How can an antibody grip a patch of helices and loops where acidic, basic and greasy side chains lie side by side? It has to pair charges of both signs while covering the nonpolar surface between them. Here the target is a putative two-component system response regulator from Pseudoxanthomonas, possibly just one domain of it. All structures and binding effects are computed predictions, not experimental measurements.

Target sequence: MSQPLRVLLVEDQADLRELMADALTGLGMQVATAADANSALSLLDADPVVDVLLSDVYMPGQMSGAELAVRVCSKFPEVRVILASGQGRHQLPELPASVEFVQKPYSLAQLIGLLRNRASA

Starting antibody Fv: VH: EVQLVQSGAEVKKPGASVKVSCKASGYTFTRYWMHWVRQAPGQGLEWIGGIRPRFGVTKYRRKFQGRVTMTADTSTSTVYMELSSLRSEDTAVYYCTREKLIDYFDFFDYWGQGTLVTVSS VL: DVQVTQSPSSLSASVGDRVTITCRSSQSLYLEILASGFSWYLHKPGKAPQLLIYGASNRASGVPDRFSGSGSGTDFTLTISSLQPEDFATYYCLQLLYTSYTFGQGTKVEIK

Structure prediction before any mutation:
């Protein structure tokens, strides 16, 4: 049996956060959630096993998803970082080369395909 | 109380290797990056590299890549730094230090007492 | 690699003086978060370095009010408002961002 993919979902809208977490859990993933970038860093700093961080590029608060991605790549290099953006990748601030992107709007199938793509890791 | 206790002073000949230890106590050893910083006589502080014990992930300053190896023993809460092909300019006091994250701020909060390594013929 | 230029390299001062030390980073990326990994340390011979300021402007626990930090972009400043006898030491800034762990060259503060 393959191990379940462990996802940290960062989403500021509570209804969307629950909906996405439920969908991913129903597909066999282990999902932890955070409402903002600081909470996500606190979860990672508590030293859980996380395979993938999924966050929007732009979030309200002191820290954007882009800033979160830089810090996670630095402190938790074993964690894959996937950012979601309404903008094309060429319009985003410069980020570490390892950061993966999905452009909004995206289907659940696109997201799952990206999350389960271990060959590129 | 957080403590970082380093191994004692070393005298080595050029071309040899040295292995310095740093034993941590008073916190969850695996949650924090540990770094090594040195100061040669009359010089400033110089970062060498770091290790995150949980997965043994390392970062090394390019200058030391290929000569430095950092390892961690989680059973004894001890980090080791081994520096090979020693030269006279490697004579320095070597410090271990813990990287701490508060919110999104990163810094070195606790330091070992230092280990003098002398390289002389 | 990223350079962090610290000035002055040394200064002479008397007890009660105001002292200002500056660091400038050559970092060109991630400028909006550079301050969050910017810290200042005090170092005396025979002792381990001591954290003074983190996140450019936050005093570490137990650090006296006379120490303050400021800065944005690539320019950062440590100020000692009224120098005390125990403040004669060498001061270092550190840029800690992503893979860029770079100390400034140090500023030795000596008694006049």
């Amino acid at each position: 049996m393959s191990q379940p993919l462990r996802v940290l979902l960062v989403e500021d809208q509570a209804d969307l956060r629950e909906l996405m977490a439920d969908a991913l859990t129903g597909l066999g993933m282990q999902v932890a959630t955070a409402a903002d970038a600081n909470s996500a860093l606190s979860l990672l700093d508590a030293d859980p096993v996380v395979d993938v961080l999924l966050s929007d590029v732009y979030m309200p608060g002191q820290m954007s998803g882009a800033e979160l991605a830089v810090r996670v790549c630095s402190k938790f290099p074993e964690v894959r970082v996937i950012l979601a953006s309404g903008q094309g990748r060429h319009q985003l601030p410069e980020l570490p080369a390892s950061v993966e992107f999905v452009q909004k709007p995206y289907s659940l199938a696109q997201l799952i395909g990206l999350l389960r793509n271990r060959a590129s890791a | 109380e957080v403590q970082l206790v380093q191994s004692g002073a070393e005298v080595k000949k050029p071309g040899a290797s040295v292995k310095v230890s740093c034993k941590a106590s008073g916190y969850t050893f695996t949650r924090y990056w540990m770094h090594w910083v040195r100061q040669a006589p009359g010089q400033g502080l110089e970062w060498i590299g770091g290790i995150r014990p949980r997965f043994g992930v390392t970062k090394y300053r390019r200058k030391f890549q290929g000569r430095v190896t950092m390892t961690a023993d989680t059973s004894t809460s001890t980090v080791y730094m081994e520096l090979s092909s020693l030269r006279s300019e490697d004579t320095a006091v070597y410090y271990c230090t813990r990287e701490k994250l508060i919110d999104y701020f990163d810094f070195f909060d606790y330091w070992g007492q230092g280990t003098l390594v002398t390289v002389s013929s | 690699d990223v350079q962090v230029t610290q000035s002055p390299s040394s200064l002479s001062a008397s007890v009660g003086d105001r002292v200002t030390i500056t660091c400038r980073s050559s970092q060109s990326l991630y400028l909006e978060i550079l301050a969050s990994g910017f810290s200042w340390y005090l170092h005396k011979p025979g002792k381990a370095p001591q954290l003074l300021i983190y996140g450019a402007s936050n005093r570490a626990s137990g650090v006296p009010d006379r120490f303050s930090g400021s800065g944005s972009g690539t320019d950062f400043t440590l100020t000692i408002s009224s120098l005390q006898p125990e403040d004669f030491a060498t001061y270092y800034c550190l840029q800690l961002l992503y893979t860029s762990y770079t100390f400034g060259q140090g500023t030795k503060v000596e008694i006049k």

Binder residues carry H: for the heavy chain or L: for the light chain, and target residues have no prefix. Numbering runs sequentially along each chain. Each round edits the running best, and its swaps carry forward only if the variant comes out ahead.

## Round 1

What do H:R54->D and L:I33->R do to the starting design?

The variant comes out far behind in the prediction, with no reliable pose. H:R54 forms a salt bridge with D47, which an aspartate would probably repel. L:I33 rests against E67 and V70, where arginine might suit the acid but not the valine. Either swap could be responsible.

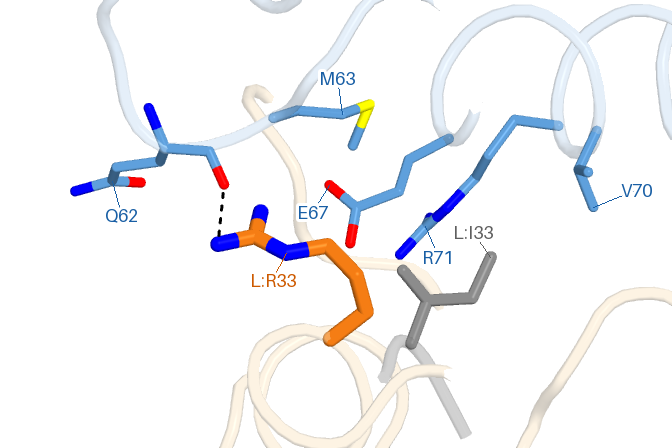
L:I33->R near Q62, M63, E67, V70 and R71, with the old side chain gray, the new one orange and target residues blue. In every panel, a dashed line is a polar contact in that particular model; only those that persist from model to model count as bonds in the text.

## Round 2

How does H:R31->G fare with L:Y98->V?

The pair is far inferior by the score, and its placement is uncertain. Glycine cannot reproduce the salt bridge from H:R31 to D45. Valine is probably too short to span V70, C73, S74 and P96 as the L:Y98 ring does.

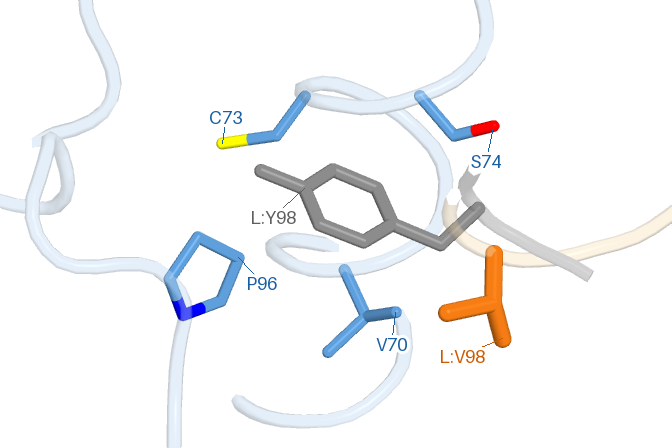
L:Y98->V beside V70, C73, S74 and P96.

## Round 3

What follows from H:W33->M and H:V57->L?

The prediction puts them far behind, without a dependable pose. H:W33 lies against K75 and P77 and hydrogen-bonds to the K75 backbone, whereas methionine has neither a ring nor a side-chain donor. Leucine may also crowd P77, which H:V57 already touches.

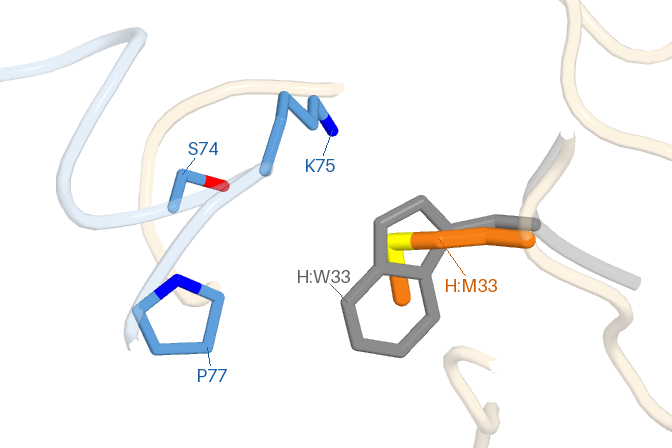
H:W33->M near S74, K75 and P77.

## Round 4

What if two tyrosines change, through L:Y30->L and L:Y101->Q?

By the score the result is far inferior, and no clear binding mode emerges. L:Y30 covers V70 and P96, while L:Y101 only grazes S74. Losing the first ring seems the likelier cause, though the swaps are not separated.

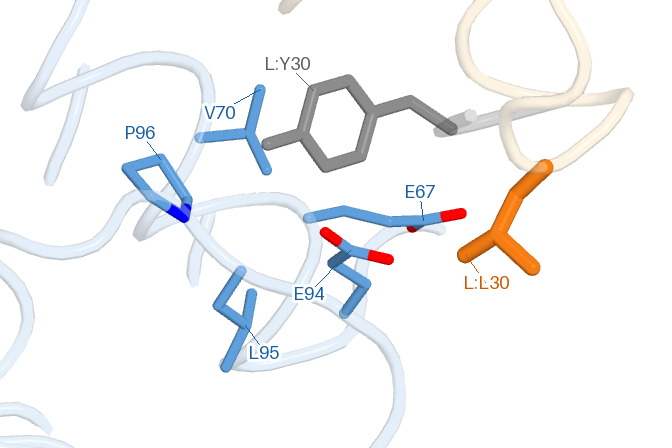
L:Y30->L laid onto the earlier design's pose, with E67, V70, E94, L95 and P96.

## Round 5

Where do H:R31->I and L:Y30->W leave the design?

It falls far behind in the prediction and cannot be placed reliably. Isoleucine has no charge to offer D45. Tryptophan keeps an aromatic face for V70 and P96, but may be too bulky there.

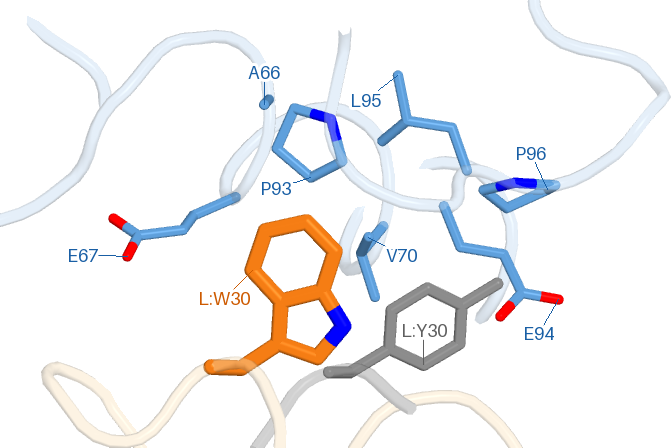
L:Y30->W among A66, E67, V70 and P93 through P96.

## Round 6

What comes of H:E99->L with L:S100->P?

This variant is far inferior by the score, its pose unresolved. Leucine removes the acid that pairs with K75. L:S100 has no lasting target contact, so any harm from proline would presumably come through loop shape.

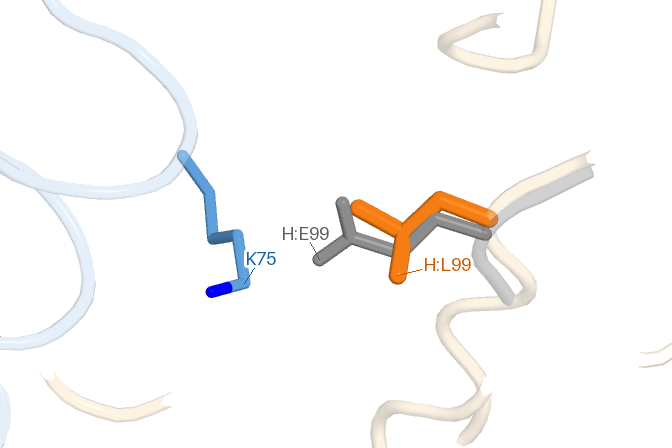
H:E99->L beside K75.

## Round 7

How do H:V57->T and H:Y104->I compare with the start?

They come out ahead in the prediction, giving a new running best. Threonine, similar to valine in shape, stays against P77 and adds a hydrogen bond to E78. H:I104 keeps the M63 contact and its backbone hydrogen bond to R71, but trades packing against Q62 and R71 for N38 and L41. Either change may outweigh the loss of the salt bridge between H:R31 and D45.

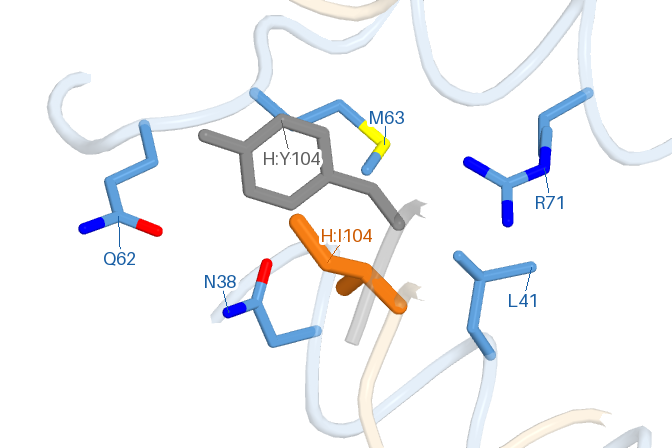
H:Y104->I among N38, L41, Q62, M63 and R71.

## Round 8

What happens with H:W33->Q and H:R52->M?

The score rates them far inferior, and no trustworthy pose results. Glutamine could still donate a hydrogen bond to the K75 backbone, but lacks a broad face for P77. Methionine gives up the salt bridge from H:R52 to E78. Both losses plausibly matter.

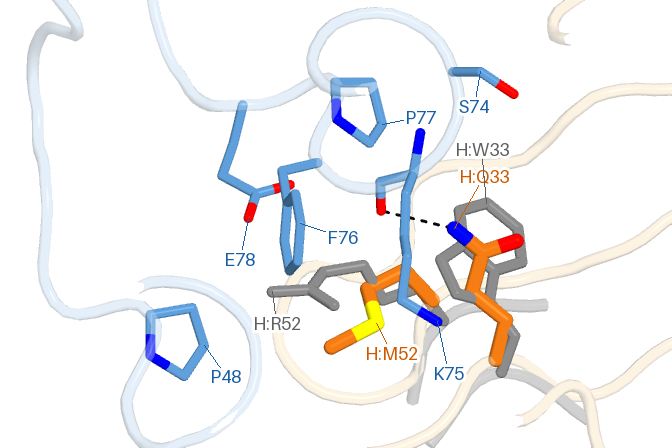
H:W33->Q and H:R52->M near P48 and S74 through E78.

## Round 9

What is the effect of H:I102->N and H:D103->G?

The pair is superior by the score and is carried forward. Neither position does more than brush the target, before or after. Their neighbours gain, however: H:L101 meets F76, and the H:I104 backbone bonds to N38. Glycine's flexibility may let this heavy-chain loop settle, although the H:T57 bond to E78 and a salt bridge from H:D106 to R71 disappear.

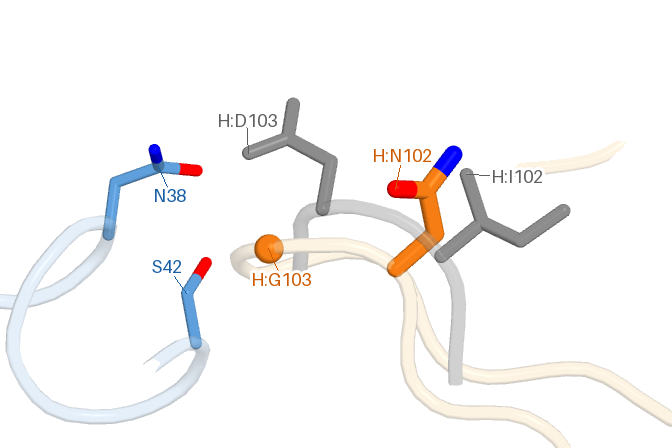
H:D103->G and H:I102->N near N38 and S42.

## Round 10

How do H:W33->F, H:F55->I, H:T57->I and L:Y98->F fare together?

They land far behind in the prediction. H:F33 still touches K75 but loses P77 and, lacking tryptophan's ring NH, the hydrogen bond. H:I55 only skims E78, while H:I57 stays on P77. L:F98 keeps V70 and its backbone bond to S74 but no longer lies against S74 or P96. The cost is probably shared among these losses.

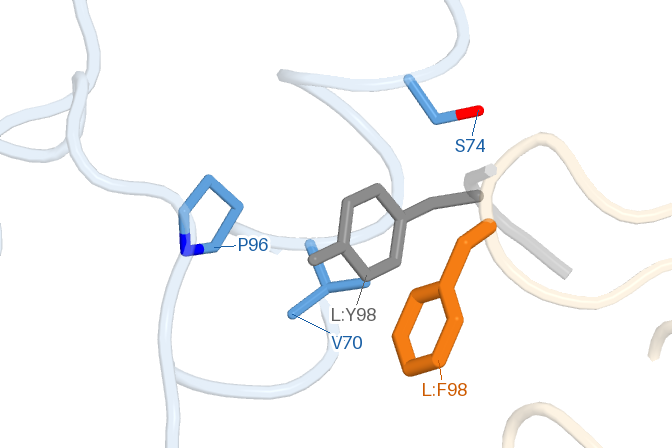
L:Y98->F beside V70, S74 and P96.

## Round 11

What about H:F55->Y, H:I104->Y, L:Y30->F and L:L31->K?

The combination is far inferior by the score. Tyrosine at H:104 gives up N38, L41 and Q62. Without a hydroxyl, L:F30 loses the hydrogen bond to the E94 backbone and retains only V70. These look like the main costs, since H:Y55 still meets E78 and L:K31 forfeits only a faint touch on E67.

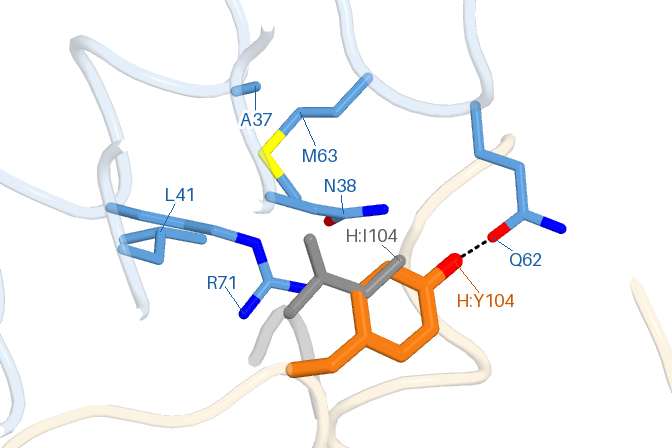
H:I104->Y among A37, N38, L41, Q62, M63 and R71.

## Round 12

How does the design respond to L:G37->Q and L:S100->P?

It comes out far behind in the prediction. Direct contacts do not explain this, as L:37 still grazes R71 and L:100 stays clear. Elsewhere, H:L101 leaves L41, H:I104 loses its bond to N38 and L:E32 leaves Q62, suggesting that the loops shift.

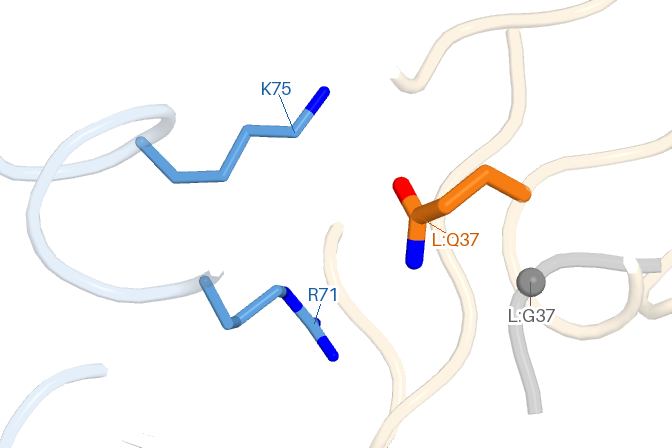
L:G37->Q near R71 and K75.

## Round 13

What do L:L29->I and L:T99->F change?

The variant is about level in the prediction, so the running best stays. A faint contact between L:29 and E94 vanishes, and neither residue at L:99 engages the target. Both positions appear peripheral.

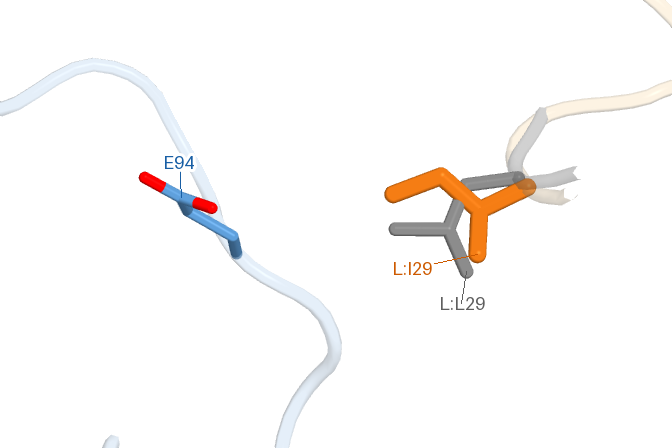
L:L29->I near E94.

## Round 14

Where do H:F55->Y, H:F105->Y, L:I33->L and L:L97->V lead?

Superior by the score, this set becomes the running best. L:L33 keeps E67 and V70, reaches R71 and adds a hydrogen bond from its backbone to E67. Leucine, branching farther from the backbone, may fit this helix more closely. H:Y55 stays on E78, H:Y105 brushes Q62 and R71, and L:V97 remains out of contact. No single swap can take the credit.

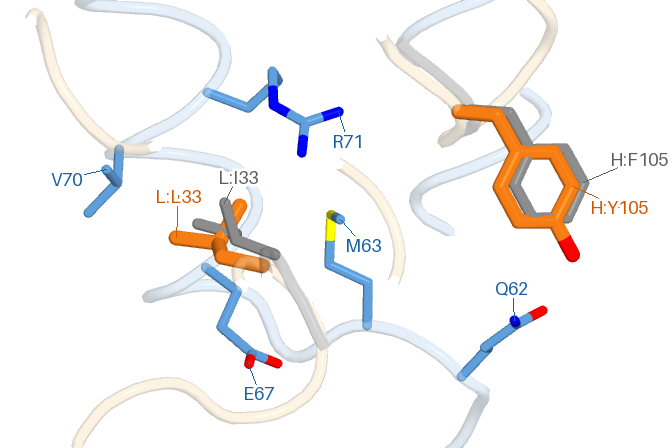
L:I33->L and H:F105->Y with Q62, M63, E67, V70 and R71.

## Round 15

What results from H:R31->S with H:W33->D?

In the prediction the pair trails far behind. H:D33 forms a salt bridge with K75, but sacrifices the bond to its backbone and the contact with P77. The short H:S31 loses the hydrogen bond to the D45 backbone. A new charge pair apparently cannot repay these losses.

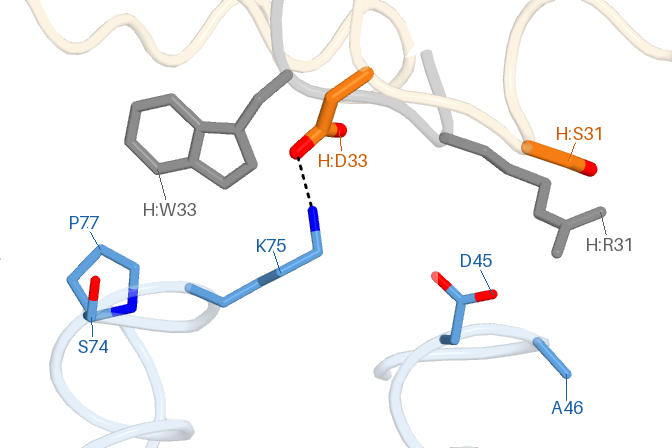
H:W33->D and H:R31->S near D45, A46, S74, K75 and P77.

## Round 16

How do H:K59->T and H:G103->L turn out?

They prove far inferior by the score. Threonine removes a positive charge close to K75, but also the hydrogen bonds to S74. H:L103 gains L41, S42 and D45, while H:L101 loses L41 and H:I104 loses A37 and its bond to N38. The added leucine may simply displace its neighbours.

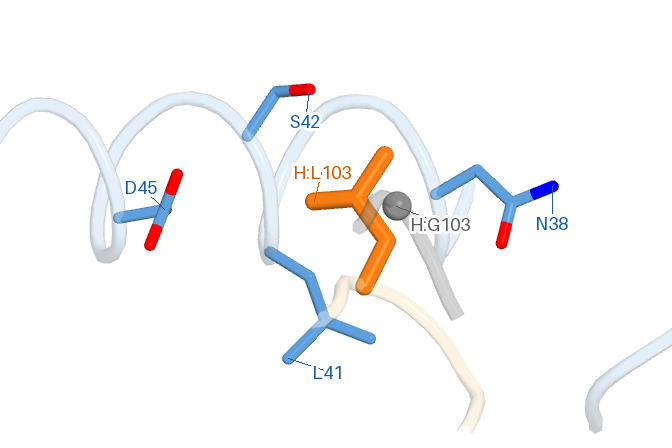
H:G103->L beside N38, L41, S42 and D45.

## Round 17

What happens when L:L29->I is paired with L:A35->K?

The variant comes out ahead in the prediction, and both swaps are kept. Neither new residue holds a target contact, and L:29 loses its packing against P93. Elsewhere, H:W33 settles against K75, and L:Y98 against C73 and S74. The effect seems indirect, and the contacts leave its cause unclear.

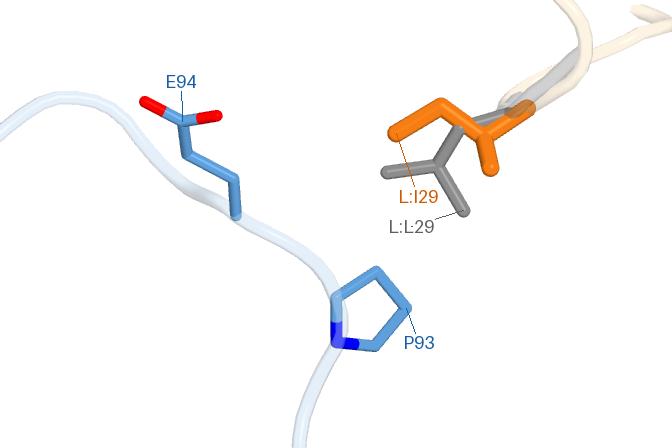
L:L29->I near P93 and E94.

## The resulting design

The overall best combines the swaps of rounds 7, 9, 14 and 17, and is far superior to the start by the score, with a confidently predicted interface.

Final sequence: VH: EVQLVQSGAEVKKPGASVKVSCKASGYTFTRYWMHWVRQAPGQGLEWIGGIRPRYGTTKYRRKFQGRVTMTADTSTSTVYMELSSLRSEDTAVYYCTREKLNGIYDFFDYWGQGTLVTVSS VL: DVQVTQSPSSLSASVGDRVTITCRSSQSIYLELLKSGFSWYLHKPGKAPQLLIYGASNRASGVPDRFSGSGSGTDFTLTISSLQPEDFATYYCLQLVYTSYTFGQGTKVEIK

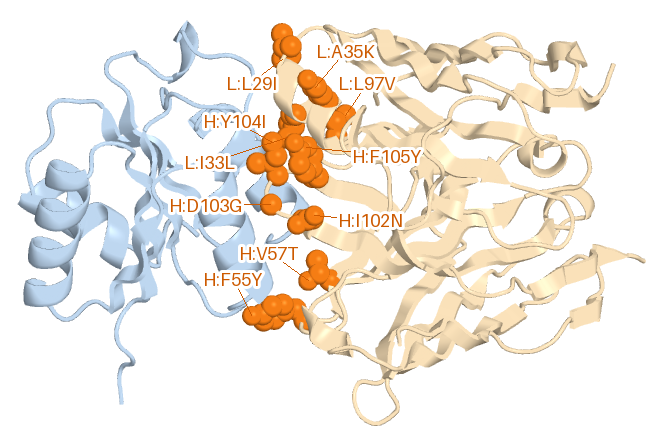
The whole final complex, with the target pale blue, the binder pale orange and side chains that differ from the start as orange spheres.

What does this target want from a binder? Because the swaps come in groups, preferences at single positions are inferences.

The predictions favor three aromatic anchors: tryptophan at H:33 over K75 and P77, tyrosine at L:30 between V70 and the P93–E94 backbone, and tyrosine at L:98 across V70, C73, S74 and P96. The first two combine a broad ring with a hydrogen-bond donor. Aliphatic side chains suit the nearby helices, with isoleucine at H:104 against N38 and L41, and leucine at L:33 along E67, V70 and R71.

Around these, the favored design matches charges: H:R31 with D45, H:R52 with E78, H:E99 with K75, and H:D106 with R71 and K75. H:K59 supplies hydrogen bonds to S74, while threonine at H:57 and glycine at H:103 keep those positions small.

The predictions argue against replacing the anchors even with other aromatics, removing or reversing the paired charges, adding bulk at H:103 or L:37, and putting proline at L:100.